Antibody Fv variants against a nitrite reductase subunit

The target is the small subunit of Marinomonas nitrite reductase (NAD(P)H).

Target (residues unprefixed): MTTRWTVLCEQADLIEGAGIAAMLDGQQLALFYVPESEQKVFAISNWDPIGKANVLSRGLLANLKDQWSVASPLYKQHYELLSGQCLEEEGVQIPTWSVKLETGKVLVACE

Starting Fv (heavy H: and light L:, each numbered sequentially): VH: EVKLVESGGGLVKPGGSLKLSCAASGFTFSEYAMSWIRQTPEKRLEWVATINFISGSAYYPDSVKGRFTISKDNARNTLYLQMSSLRSGDTALYYCTRGRSLPYGFDVWGQGTTVTVSS VL: DVLMTQTPLSLPVSLGDQASISCRSSQSLQVSNGISLLEWYLQKPGQSPKLLIYKASNRASGVPDRFSGSGSGTDFTLKISRVEAEDLGVYYCFQVKQPPRTFGSGTKLEIK

All structures and effects on binding are computed predictions, not measurements.

1. The first mutant combines H:I54V in CDR-H2, where isoleucine rests against Leu87 and Glu88, with L:N33S in CDR-L1, where asparagine touches Ser98. Predicted affinity falls sharply relative to the starting design, which remains the working design. No reliable binding pose emerges. Both side chains shorten and may no longer reach their partners.

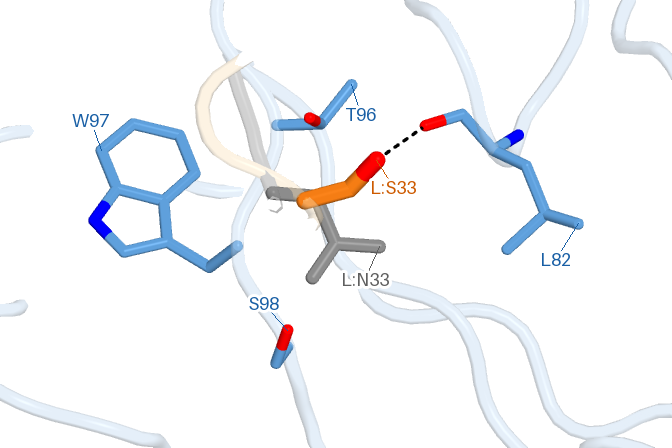
L:N33S near Thr96 and Ser98, with the old side chain gray, the new one orange and target residues blue. Dashes in these pictures mark polar contacts in a single prediction; the description keeps to bonds found in a majority of the models.

2. H:G105Y replaces a CDR-H3 glycine with no stable contact, and L:N33Q lengthens the residue touching Ser98. Modelled binding parallels the working design, and neither change is kept. L:Gln33 hydrogen-bonds to Thr3 and, through its backbone, to Ser98, while H:Glu31 gains a backbone bond to Lys65. H:Tyr105 makes no lasting contact. The added bonds bring no evident net benefit.

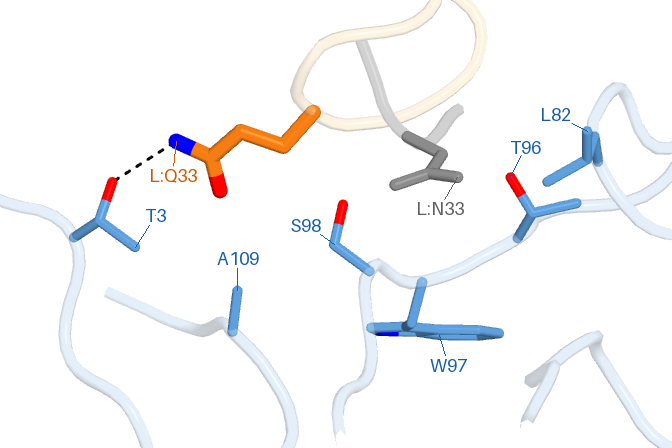
L:N33Q with Thr3, Thr96 and Ser98.

3. H:T50R and H:N52S alter CDR-H2. H:Thr50 has no stable contact, whereas H:Asn52 hydrogen-bonds to the Leu87 backbone and touches Glu88. The pair is predicted to hinder binding and is dropped. The pose becomes uncertain. Serine may be too short for the backbone bond, or arginine may crowd its neighbours.

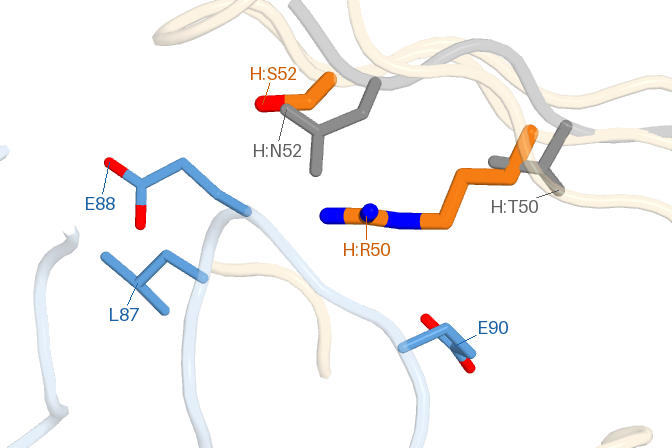
H:N52S and H:T50R with Leu87, Glu88 and Glu90.

4. H:R100G removes a CDR-H3 side chain that grazes Lys65, L:S32E replaces a serine that touches and backbone-bonds to Thr96, and L:R101L removes a CDR-L3 salt bridge to Glu90. By prediction, this mutant may well bind far less tightly than the working design, which stands. No dependable pose is found. Leucine cannot pair with the Glu90 charge, one plausible cause among the three.

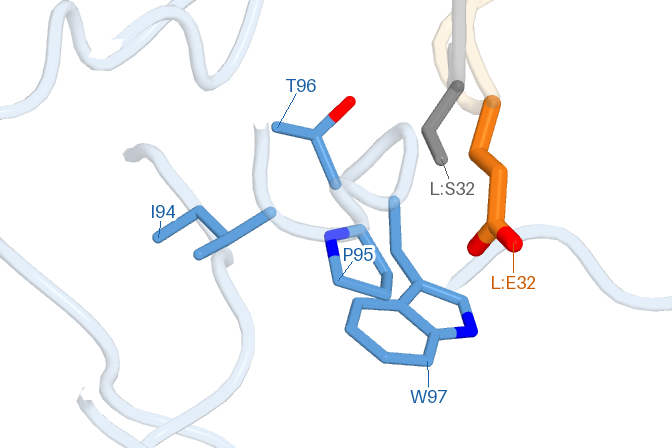
L:S32E beside Pro95, Thr96 and Trp97.

5. H:S55D and H:Y59L replace two CDR-H2 residues that hydrogen-bond to the Glu88 backbone, the tyrosine also touching Glu90. L:S32V changes the residue at Thr96. The mutant is predicted to be a much weaker binder and is discarded. Its placement is unresolved. Both hydroxyls at Glu88 disappear, and aspartate probably repels this acidic loop.

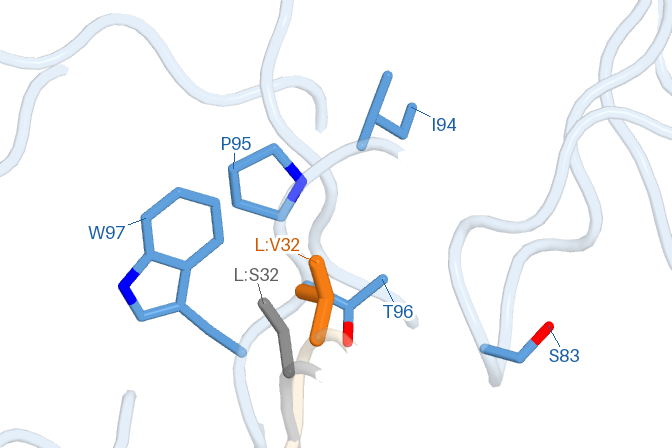
L:S32V, overlaid on the earlier pose, near Ser83 and Thr96.

6. H:G105Y, at the non-contacting glycine, is now paired with L:S32G, which removes the side chain lying against Thr96. Predicted affinity rises, and this mutant becomes the working design. L:Gly32 forms a backbone-to-backbone hydrogen bond with Ser83, while H:Tyr105 again has no stable contact. Glycine's flexibility may let CDR-L1 settle against Ser83, although neither change is tested alone.

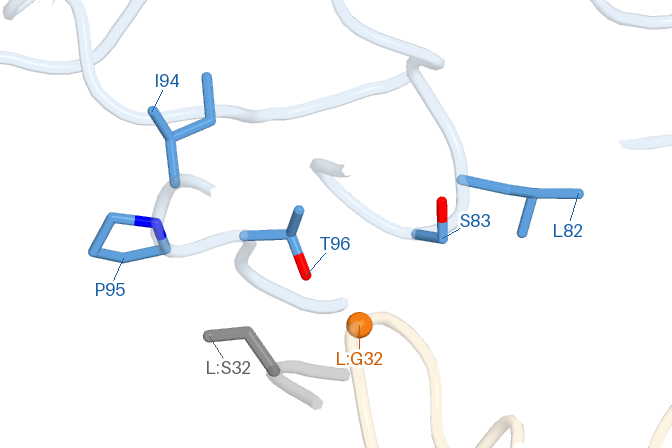
L:S32G with Leu82, Ser83 and Thr96.

7. L:G32S restores serine where glycine bonds to Ser83, alongside L:Q30E and L:S36N at non-contacting CDR-L1 positions. Computed binding falls far short of the working design, so glycine stays. L:Ser32 returns to Thr96, L:Asn33 again touches Ser98, and H:Tyr32 loses Lys65. L:Glu30 and L:Asn36 make no lasting contact. The result fits a preference for the Ser83 backbone bond, though the other changes may contribute.

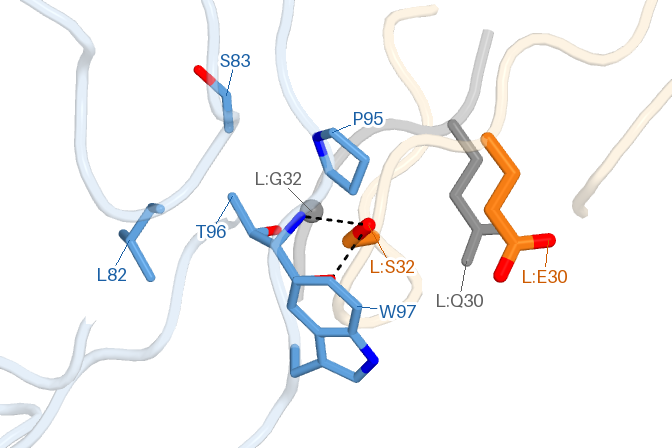
L:G32S and L:Q30E with Ser83 and Thr96.

8. H:R100Q replaces an arginine brushing Lys65 and Asp66, H:P103Y a CDR-H3 proline now without stable contact, and L:P99K a CDR-L3 proline resting on Glu90. The set is predicted to hinder binding severely and is dropped. H:Tyr103 touches Gln67 and hydrogen-bonds to Glu80, and L:Gly32 gains a backbone bond to Thr96. However, H:Gln100 only grazes Lys65, L:Lys99 only grazes Glu90 and Gly91, and H:Asn52 loses Glu88. Removing two prolines may loosen the loops enough to outweigh the gains.

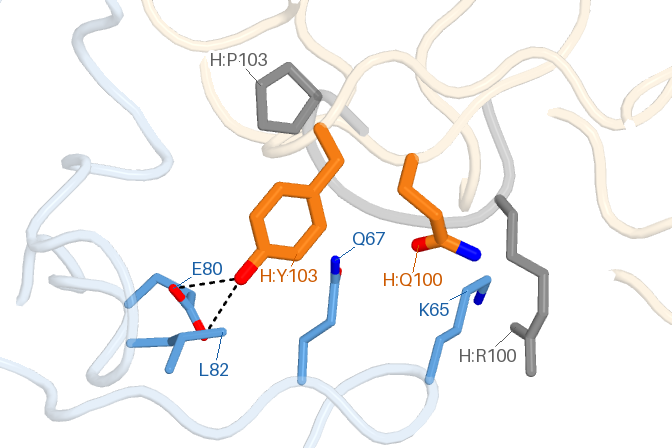
H:P103Y and H:R100Q with Lys65, Gln67 and Glu80, the old binder overlaid on the new pose.

9. H:S101N replaces a CDR-H3 serine hydrogen-bonded to Gln67. In CDR-L1, L:N33Y replaces an asparagine now bonded to the Leu82 backbone, and L:L37H a leucine touching Gln85. The modelled mutant may well bind less tightly than the working design and is not retained. L:Tyr33 contacts Gln39, Phe42, Leu82, Ser98 and Val99 and bonds to the Val41 backbone. H:Asn101 shifts to Lys65, and L:His37 merely skims Ser83. The losses at Gln67 and Gln85 may outweigh the tyrosine's broad contact.

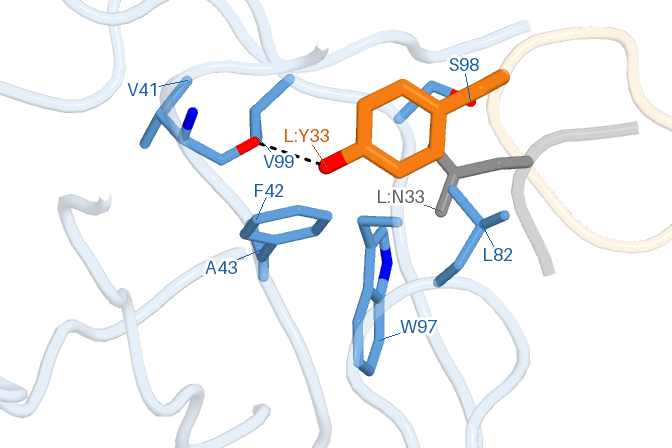
L:N33Y with Val41, Phe42, Leu82 and Ser98.

10. H:F53G removes a non-contacting CDR-H2 ring, and H:S55G the serine bonded to the Glu88 backbone. The mutant is expected to be a far weaker binder and is set aside. No credible pose results. Besides removing the hydroxyl, two added glycines may leave the loop too flexible.

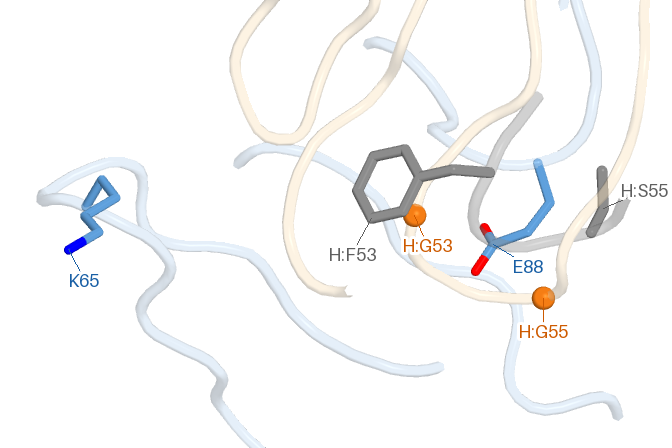
H:S55G and H:F53G with Lys65 and Glu88.

11. H:T50S and H:F53Y alter two non-contacting CDR-H2 positions, and L:N33Q extends the amide bonded to Leu82. Predicted affinity rises, and all three changes enter the working design. L:Gln33 hydrogen-bonds to the Thr96 backbone and side chain and lies against Trp97 and Ser98. H:Leu102 gains Glu80, L:Val31 gains Gln85 and Gln93, and H:Tyr32 loses its close contact with Lys65. H:Ser50 and H:Tyr53 make no stable contact. The longer amide may suit a loop containing L:Gly32, which mutant 2 lacks, but indirect heavy-chain effects remain possible.

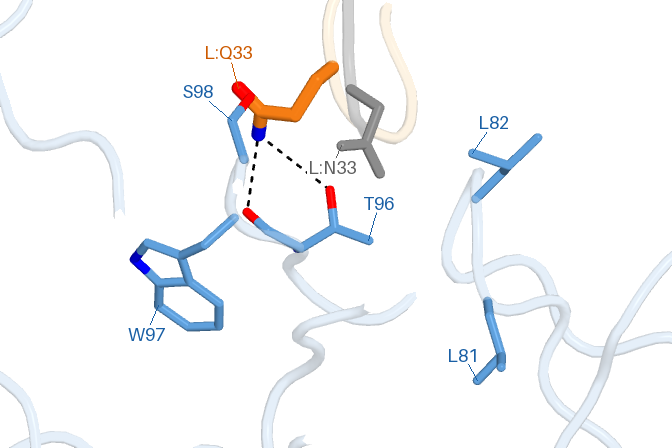
L:N33Q with Thr96, Trp97 and Ser98.

12. H:L102M replaces a CDR-H3 leucine that backbone-bonds to Gln67 and touches Glu80, Gln85 and Leu87. L:V31F enlarges a CDR-L1 valine against Ser83, Gln85 and Gln93, and L:L37W the leucine on Gln85. Predicted binding greatly underperforms the working design, which is unchanged. H:Met102 keeps only Leu87, L:Phe31 loses Ser83, and L:Trp37 moves to Ser83. Despite heavy-chain gains at Lys65, Gln85 and Leu87, the L:Gly32 bond to Ser83, the L:Gln33 bond to the Thr96 backbone and the H:Tyr104 contact with Glu90 disappear. The larger rings may displace CDR-L1.

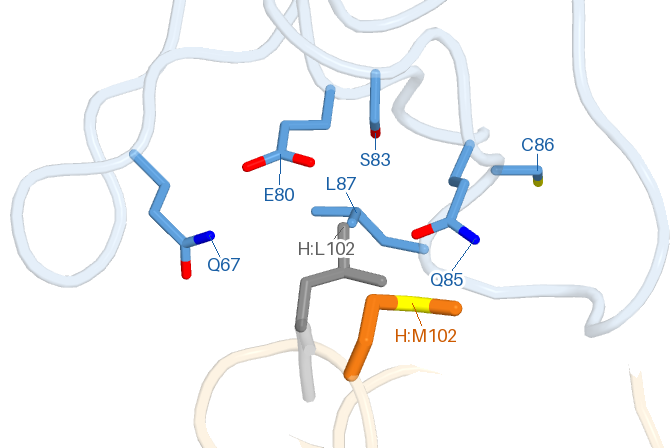
H:L102M with Gln67, Glu80, Gln85 and Leu87.

13. H:Y59R replaces a tyrosine now bonded to the Glu90 backbone, L:V31Y the valine against Ser83, Gln85 and Gln93, and L:Q33D the glutamine bonded to Thr96. The combination is predicted to hinder binding strongly and is dropped. No trustworthy pose forms. A ring at L:31 may again be too bulky, and aspartate is shorter than glutamine and lacks its hydrogen-bond donor.

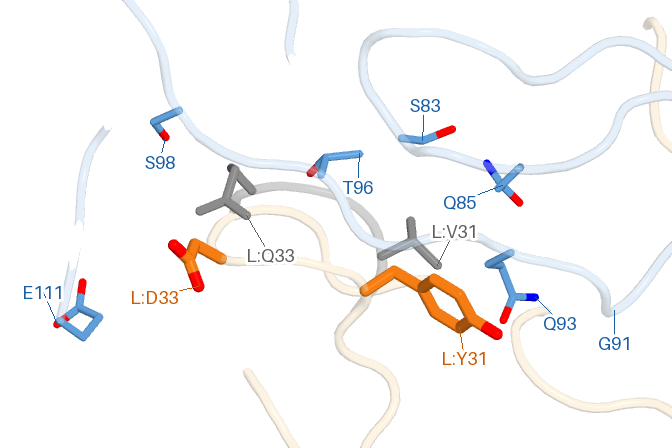
L:V31Y and L:Q33D, overlaid on the earlier pose, with Ser83, Gln85, Gln93 and Thr96.

14. H:Y32F alters a CDR-H1 tyrosine grazing Lys65. H:N52Q lengthens an asparagine bonded to Glu90 and the Leu87 backbone, and L:I35T shrinks a CDR-L1 isoleucine against Leu82 and Ser83. As modelled, the mutant may well bind far less tightly than the working design and is not kept. The pose is undetermined. Glutamine may overshoot its partners, and threonine offers Leu82 less nonpolar surface.

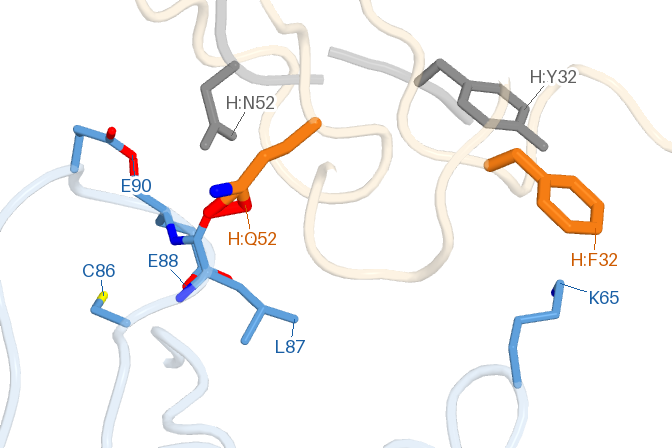
H:N52Q and H:Y32F with Lys65, Leu87, Glu88 and Glu90.

The best design is mutant 11, carrying H:T50S, H:F53Y, H:G105Y, L:S32G and L:N33Q. It is predicted to bind far better than the start, with moderate confidence in the interface.

Final Fv: VH: EVKLVESGGGLVKPGGSLKLSCAASGFTFSEYAMSWIRQTPEKRLEWVASINYISGSAYYPDSVKGRFTISKDNARNTLYLQMSSLRSGDTALYYCTRGRSLPYYFDVWGQGTTVTVSS VL: DVLMTQTPLSLPVSLGDQASISCRSSQSLQVGQGISLLEWYLQKPGQSPKLLIYKASNRASGVPDRFSGSGSGTDFTLKISRVEAEDLGVYYCFQVKQPPRTFGSGTKLEIK

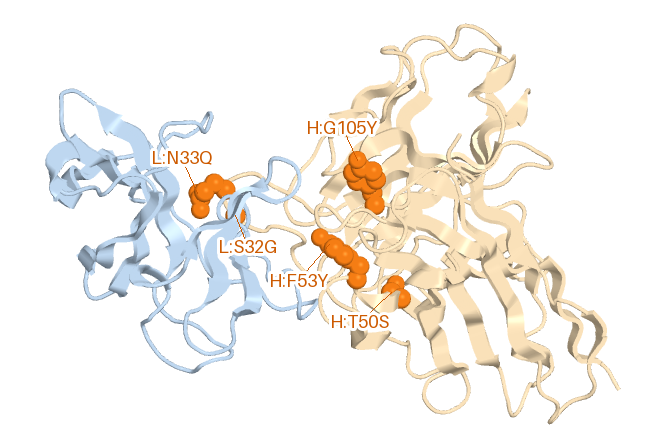
The final complex, with the target pale blue, the binder pale orange and changed side chains as orange spheres.

The predictions favor a binder that follows the target's Leu82–Gln93 loop and reaches Thr96–Ser98, although every mutant combines changes, so individual preferences are inferred. At Leu87–Glu90, they favor the hydrogen-bonding side chains of H:Asn52, H:Ser55, H:Tyr59 and H:Tyr104, with L:Pro99 against Glu90 and L:Arg101 supplying its countercharge. Branched aliphatic residues suit Leu87 (H:Ile54, H:Leu102) and Leu82–Gln85 (L:Val31, L:Ile35, L:Leu37). Glycine at L:32 permits the Ser83 backbone bond, and glutamine at L:33 then reaches Thr96. The predictions disfavor added acidic residues in CDR-H2 or CDR-L1, rings at L:31 or L:37, a different side-chain length at H:52, and loosening the loops by adding CDR-H2 glycines or removing prolines.